Mutating a minibinder against an Amycolatopsis DUF3024 domain-containing protein

Target sequence: MAGIPEFALRQIERWCARRVPEHLRDRLRVECRTRGRAVTIFELRDGAEREIAQLRVDEFGIWSVFWADPDGEWLAHPDAPVASTPPPLLAEIERHCERG

Starting binder, 83 residues: QEFTKEEARKWNDYRIQRARLRKAAEEYREAREAGAPERKLEELRQAMREFRAAKAEKKREFLRAVEGRPELFERFARYFRSQ

Predicted starting complex, target first:
Amino acid sequence: MAGIPEFALRQIERWCARRVPEHLRDRLRVECRTRGRAVTIFELRDGAEREIAQLRVDEFGIWSVFWADPDGEWLAHPDAPVASTPPPLLAEIERHCERG
Amino acid sequence: QEFTKEEARKWNDYRIQRARLRKAAEEYREAREAGAPERKLEELRQAMREFRAAKAEKKREFLRAVEGRPELFERFARYFRSQ
């Protein structure tokens, strides 16, 4: 897994697993997928996949977060944090999804 | 406040370089306190110079991208002066 620190990936995976109460997991799950230095978080609802957010880490360990738009582009958000670890960005994803 | 997609990308680029510079500066301070070899300290100083230059470049690109929006431009021009 090139370029993503193992500990950080596990933090993201644990966060994903905690999104959905156990009794709903037959119909709704949140999972992540890696490619290079990007971790894409997506929702699986009744078998359909929807990309939610993408976390990226650069060569110097700086994480940033991007949101999926309708045109298939990843958007940087002006208020989203930039941090040296995933948790602040995961908190922002959680906050953003709850508000709409 | 509503950024266009381009403005948001340029702002994010700037913040990434600012974070890179901050992290390199922190690593430099820690290495110096730990008595790291001069070669290591020079590597960190070089990284800081590169990130500082990149940060300045991204700042200019962002200000150029918002230049046609006077309220937004003045807001961020003030922000950068206060840095």
């Amino acid at each position: 897994m090139a370029g993503i620190p193992e500990f950080a990936l596990r933090q993201i995976e644990r966060w994903c697993a905690r999104r959905v109460p156990e009794h709903l997991r037959d119909r709704l799950r949140v999972e992540c997928r890696t490619r290079g230095r990007a971790v894409t978080i997506f929702e699986l609802r009744d078998g359909a996949e929807r990309e939610i957010a993408q976390l990226r880490v650069d060569e110097f360990g700086i994480w940033s977060v991007f949101w999926a738009d309708p045109d298939g582009e990843w958007l940087a958000h002006p208020d989203a944090p930039v941090a040296s670890t995933p948790p602040p960005l995961l908190a922002e994803i959680e906050r953003h999804c709850e508000r709409g | 406040q509503e950024f266009t997609k381009e403005e948001a990308r340029k702002w994010n680029d700037y913040r990434i370089q600012r974070a890179r510079l901050r992290k390199a500066a922190e690593e430099y301070r820690e290495a110096r306190e730990a008595g790291a070899p001069e070669r290591k300290l020079e590597e960190l100083r070089q990284a800081m110079r590169e990130f500082r230059a990149a940060k300045a470049e991204k700042k200019r690109e962002f200000l150029r991208a918002v230049e046609g929006r006077p309220e937004l431009f003045e807001r961020f021009a003030r922000y950068f002066r206060s840095q």

The target's site comprised strand residues, including D58, I62, F66, E73 and L75, and loops carrying F60 and the stretch from A76 to V82. The helical binder met it mainly through helix 1, and served as the first working design. All structures here were modeled, and all binding outcomes were predicted rather than measured.

1. The first mutant combined W11F and A56E. Binder W11 rested on target P78 and hydrogen-bonded to its backbone, while binder A56 had no lasting contact. When introduced, the pair was predicted to impair binding severely, and no reliable complex emerged. Phenylalanine lacks the indole NH needed for that bond, but the new negative charge could equally have been responsible.

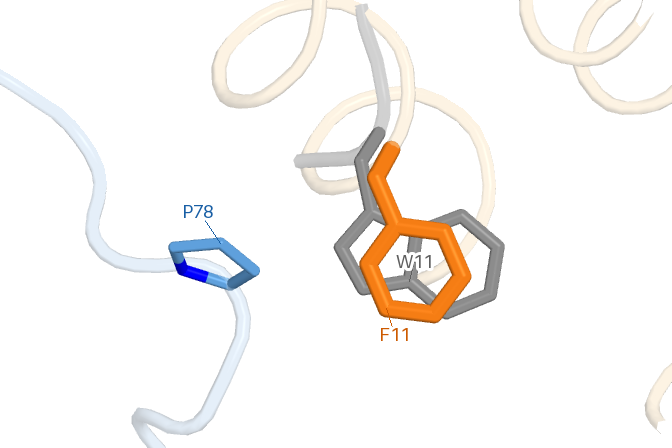
W11F beside target P78, with the old side chain gray, the new one orange and target residues blue. Here and below, any dashes link polar atoms that lie close in one sampled model; the text counts only contacts that most of the models share.

2. I16K and F51D replaced binder I16, which grazed target D58, S64 and V82, and binder F51, which lay against target F60. With both in place, the binder was expected to bind far worse. Its position became uncertain, perhaps because burying charges where hydrophobic side chains had been costs too much in desolvation.

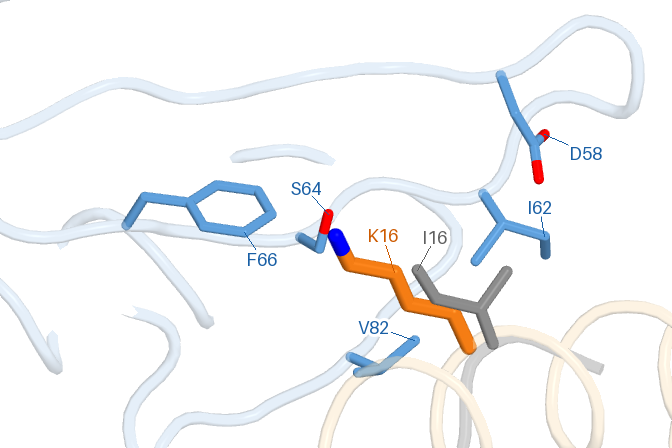
I16K, overlaid on the earlier design's pose, near target D58, I62, S64, F66 and V82.

3. A8R and K23R changed binder A8, which touched target A76, and binder K23, which leaned on target I62 and hydrogen-bonded to the F60 backbone. The prediction was strongly unfavorable, with no dependable binding mode. Either bulky guanidinium group may have fitted poorly.

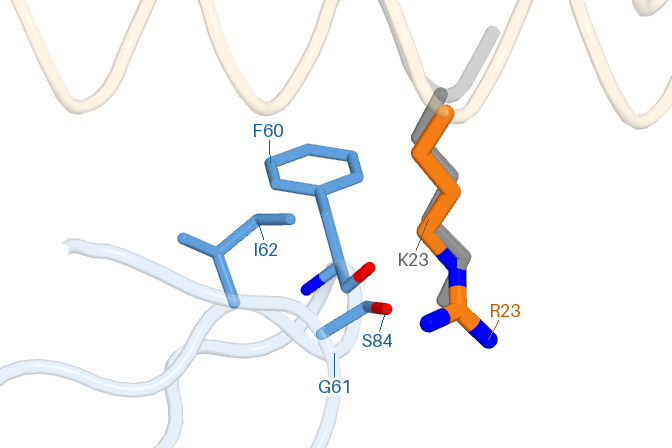
K23R among target F60, G61, I62 and S84.

4. A8E, R15N and A19E came together. The alanines touched target A76 and I62, respectively; binder R15 hydrogen-bonded to the backbone of target H77 and A80 and lay over V82. Predicted binding was much weaker, and the complex was unresolved. Asparagine probably lacked arginine's reach, and the glutamates added charge to nonpolar contacts on an already acidic surface.

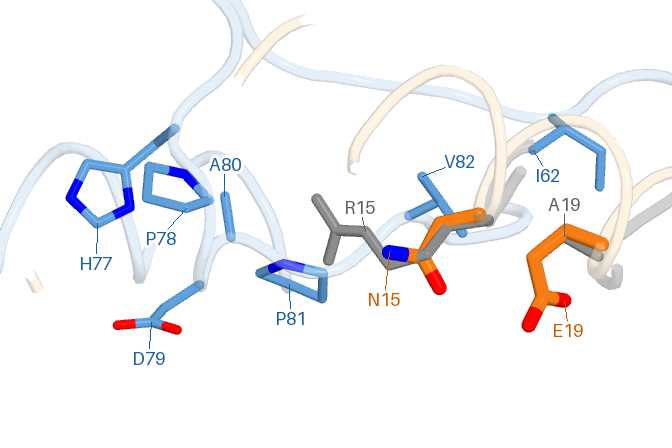
R15N and A19E with target I62 and the segment from H77 to V82.

5. The next mutant carried F3M, E26R and L41I. Of the original residues, only binder F3 had a steady contact, with target P78. The model indicated a worse binder. M3 still covered P78, R26 brushed target S84, and I41 made no stable contact, so the interface offered no clear explanation.

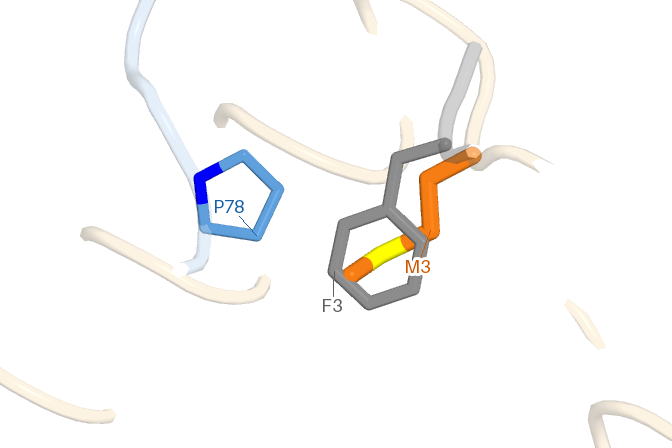
F3M next to target P78.

6. K5Q, A8I and W11R altered binder K5, which formed salt bridges with target D69 and E73 and rested on L75, along with the residues facing target A76 and P78. Together they had little effect on predicted binding, and the working design stayed unchanged. Q5 kept L75 and hydrogen-bonded to the A76 backbone, I8 spread across A76, H77 and P78, and R11 preserved the bond to the P78 backbone. Binder R9 gained a bond to the target W74 backbone, and I16 settled on V82. These gains seemingly balanced the loss of the salt bridges, the F3 and N12 packing, and the bond from R15 to H77.

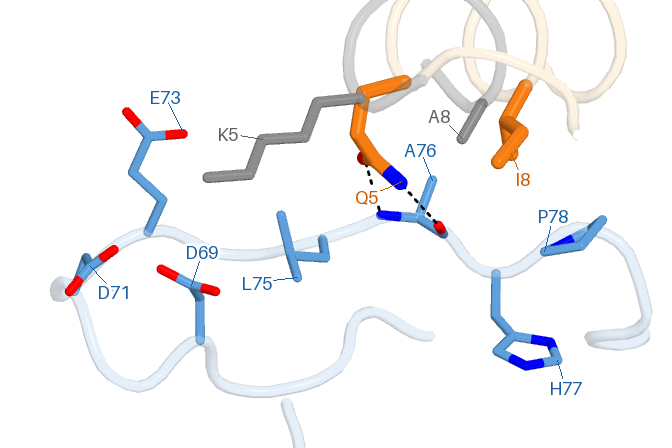
K5Q and A8I near target D69, D71, E73 and L75 through P78.

7. A8G, R15K and F51M changed the binder's contacts with target A76, the H77–V82 segment and F60. The resulting binder was expected to bind worse. K15 hydrogen-bonded to the backbone of H77, P78 and A80 and kept V82, and M51 kept F60. However, G8 scarcely reached A76, and binder K23 left I62. Thinner packing or glycine's poor helix propensity may have contributed.

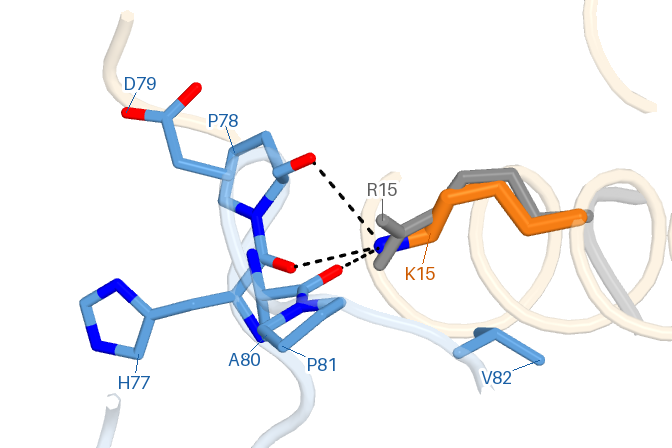
R15K against the target loop from H77 to V82.

8. N12W and R15K replaced binder N12, which touched target A76, and the arginine bonded to the neighboring loop. The computed effect was very unfavorable, leaving no trustworthy placement. Since lysine had still allowed a defined complex in mutant 7, suspicion fell on the large tryptophan, although it was never tested alone.

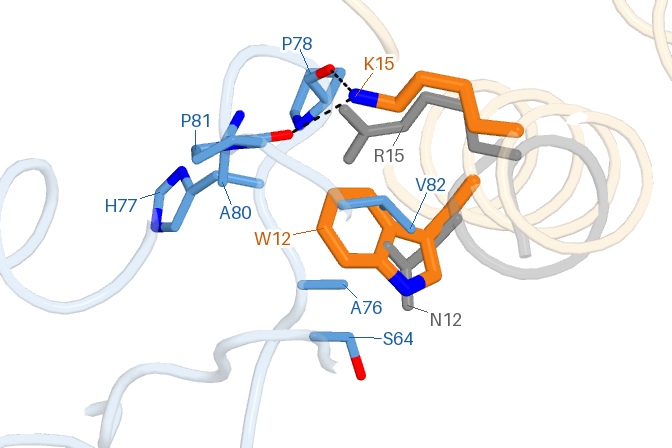
N12W and R15K near target S64, A76, H77, P78, A80 and V82.

9. W11F, N12L and V66I changed the binder residues on target P78 and A76, plus a helix 2 valine with no regular contact. Predicted binding was stronger, and this became the working design. F11 kept the packing on P78 without the hydrogen bond, L12 reached target S64 and F66 as well as A76, and I66 made no lasting contact. Binder R9 now lay on F66, close to the like charge of target R56, and R15 exchanged its H77 bond for one to P78. Leucine filling a largely nonpolar patch was a plausible cause, though not an isolated one. W11F, also present in mutant 1, was evidently tolerable in this company.

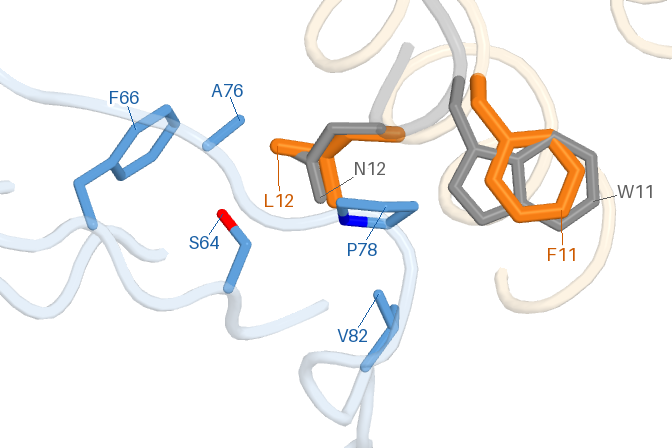
N12L and W11F with target S64, F66, A76, P78 and V82.

10. K5R and L12S were made in the new working design, where binder K5 paired with target E73 and rested on L75, and L12 covered S64, F66 and A76. The mutant was predicted to be a far worse binder and could not be placed convincingly. A small, polar serine probably left the patch unfilled, though arginine may have added to the damage.

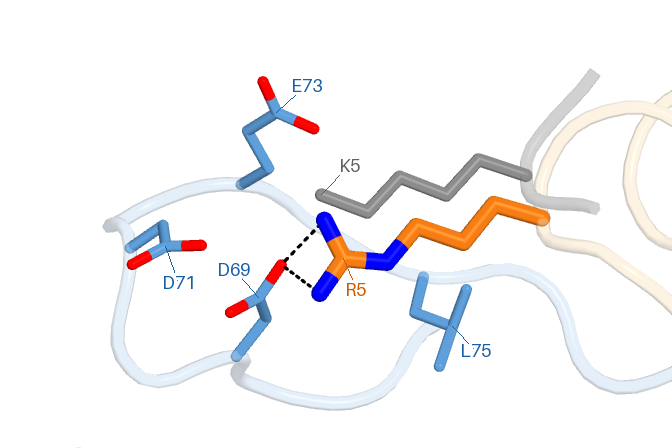
K5R near target D69, D71, E73 and L75.

11. R9M and R20E replaced binder R9, on target F66 near R56, and binder R20, which formed a salt bridge with target D58 and lay against F60. Introducing them sharply impaired predicted binding, and the complex became ill-defined. Glutamate would turn attraction to D58 into repulsion, likely outweighing any relief from removing the charge near R56.

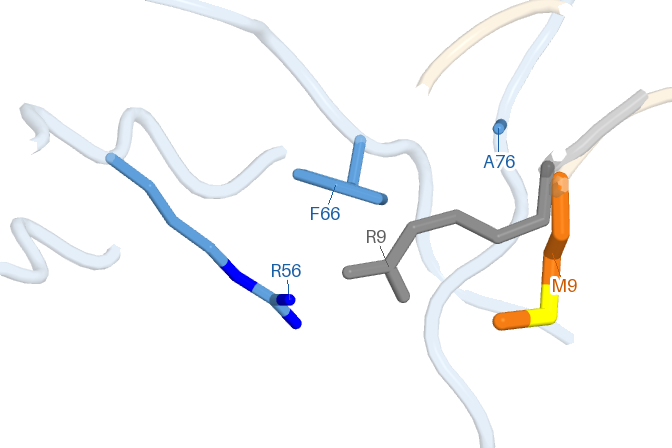
R9M, superimposed on the earlier design's pose, with target R56, F66 and A76.

12. L12M and R15L changed the leucine on target S64, F66 and A76 and the arginine bonded to the backbone of target P78 and A80. With these in place, the binder was expected to bind much worse. M12 retained only A76, and L15 only V82. Binder I16 also lost V82, while K23 and A24 lost their packing on F60. Leucine's side chain cannot donate hydrogen bonds, and their loss may have loosened the helix along its length.

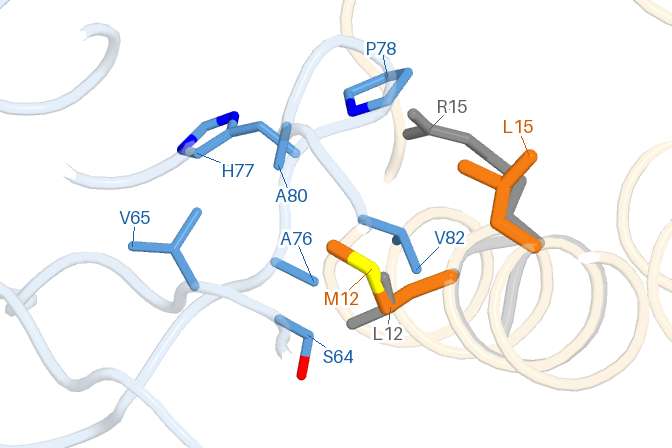
L12M and R15L among target S64, V65, A76, H77, P78, A80 and V82.

13. R9V and R15M removed the binder arginines lying on target F66 and along the P78–V82 loop. The prediction was heavily unfavorable. V9 only skimmed A76, and M15 touched P78 and V82 without hydrogen bonding. Binder L12 slipped off S64 and A76, and I16 off V82. Nonpolar contact apparently could not replace what the arginines supplied.

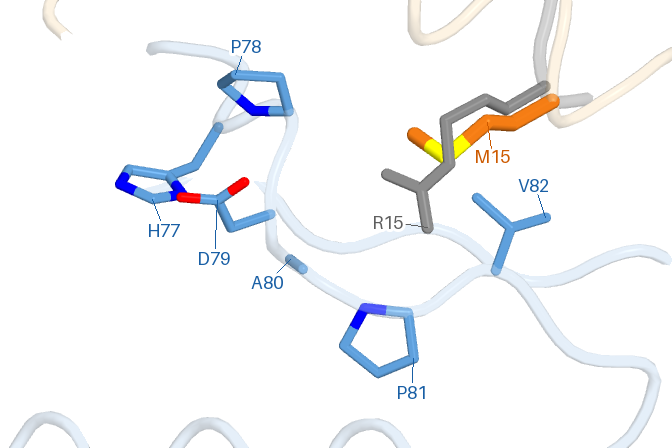
R15M beside target residues H77 through V82.

14. K5R, F11R and M48F altered binder K5, on target E73 and L75; F11, on target P78; and M48, which had no persistent contact. Modeled binding was far weaker, with no credible arrangement of the complex. Arginine at position 11 had been accommodated in mutant 6, so it was not an obvious culprit, and the cause remained unclear.

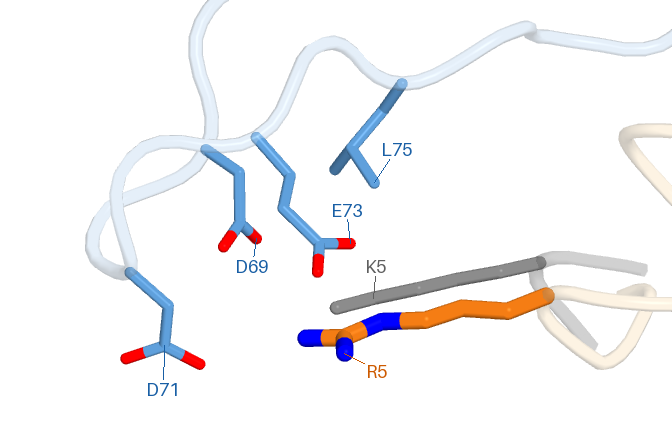
K5R, overlaid on the earlier design's pose, near target D69, D71, E73 and L75.

15. R9Y and L12R replaced binder residues that both lay on target F66, with L12 also covering S64 and A76. The mutant was computed to be a much poorer binder, and its orientation was uncertain. Arginine would put a long, charged side chain into the patch that leucine had filled, and tyrosine might have crowded it further.

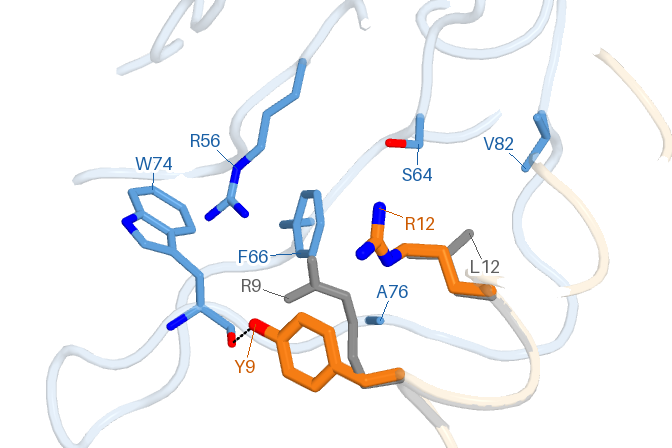
L12R and R9Y near target R56, S64, F66, W74, A76 and V82.

16. F3M and R75E changed binder F3, on target P78, and binder R75, a helix 3 residue with no sustained contact. When introduced, they improved predicted binding and were carried into the working design. M3 kept P78, E75 formed no steady contact, and L12 lost target S64. These contacts did not explain the gain. Because F3M had also appeared in the weaker mutant 5, an indirect effect of R75E was possible but unproven.

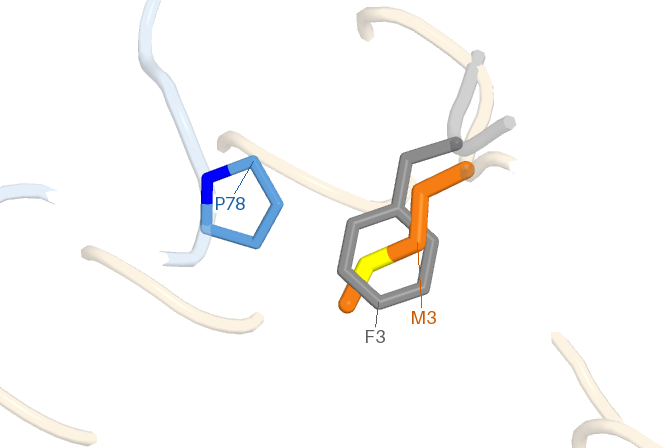
F3M alongside target P78.

17. K5D, R9Q and R20M removed positive charges from the binder: K5 paired with target E73, R9 lay on F66 near R56, and R20 paired with D58 while touching F60 and I62. With all three in place, the binder was expected to bind far worse, and no well-defined complex formed. Losing the salt bridges and setting aspartate near E73 were the likely costs.

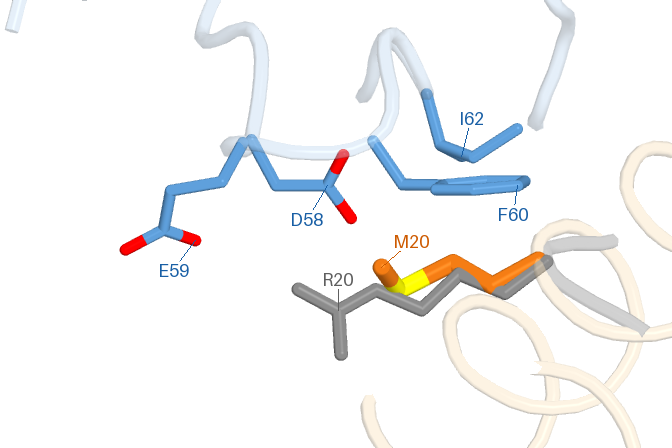
R20M, superimposed on the earlier design's pose, with target D58, E59, F60 and I62.

18. A19N and A24M enlarged binder alanines that sat against target I62 and F60, respectively. The computed result was strongly unfavorable, without a reliable placement. The helix probably approached too closely here to accommodate one or both larger side chains.

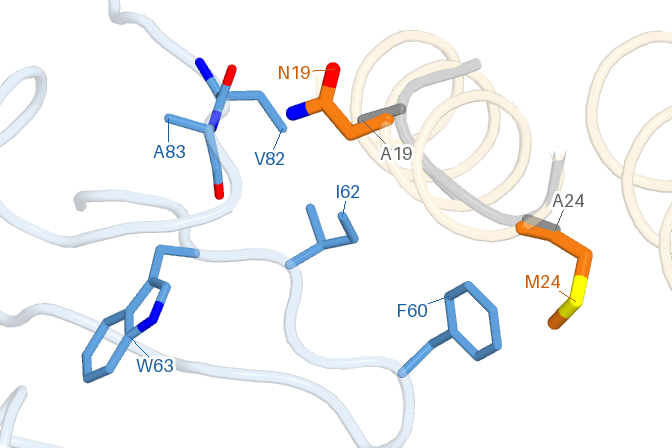
A19N and A24M, overlaid on the earlier design's pose, near target F60, I62, W63, V82 and A83.

19. K5R and L12G replaced the binder lysine on target E73 and L75 and the leucine on target F66 and A76. Predicted binding was much weaker, and the complex was poorly determined. Glycine would remove the side-chain packing and could destabilize the helix. Yet every K5R mutant had fared badly, so the blame could not be divided.

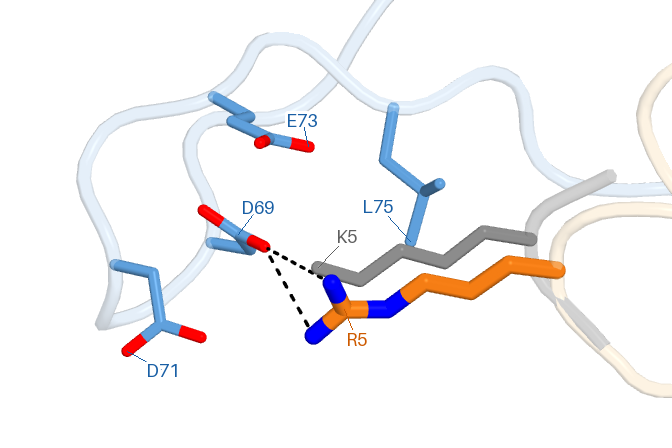
K5R with target D69, D71, E73 and L75.

Mutant 16 was the best design overall, carrying F3M, W11F, N12L, V66I and R75E. It was predicted to bind far better than the starting binder, with a confidently modeled interface.

Final binder: QEMTKEEARKFLDYRIQRARLRKAAEEYREAREAGAPERKLEELRQAMREFRAAKAEKKREFLRAIEGRPELFEEFARYFRSQ

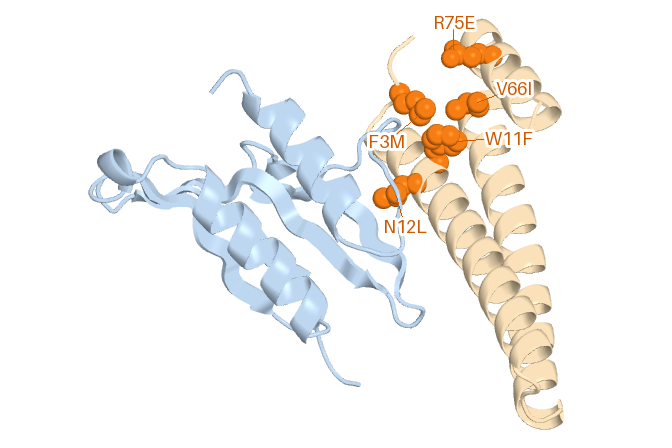
The whole final complex, with the target pale blue, the binder pale orange and side chains that differed from the start as orange spheres.

The predictions favored a helix with a closely fitted hydrophobic face and well-placed positive charges, although no mutation was tested alone. At binder position 12 they favored leucine against target F66 and A76; mutants with serine, glycine, methionine, arginine or tryptophan there all fell far behind. At 15 they favored arginine, hydrogen-bonded to the backbone of target H77, P78 and A80 and lying over V82. Every mutant replacing it lost ground, even with lysine.

At one end of the site, the models favored binder R20 paired with target D58, K23 bonded to the F60 backbone, alanines at 19 and 24 against I62 and F60, and hydrophobic residues at 16 and 51 on V82 and F60. At the other, binder K5 paired with target E73, though glutamine was tolerated in one combination, and M3 and F11 covered P78. Binder R9 remained on target F66 despite the nearby R56. The predictions argued against acidic residues facing D58 or E73, charges in the hydrophobic contacts at 12, 16 and 51, larger side chains at 19 and 24, and assuming that arginine could stand in for lysine at 5 or 23.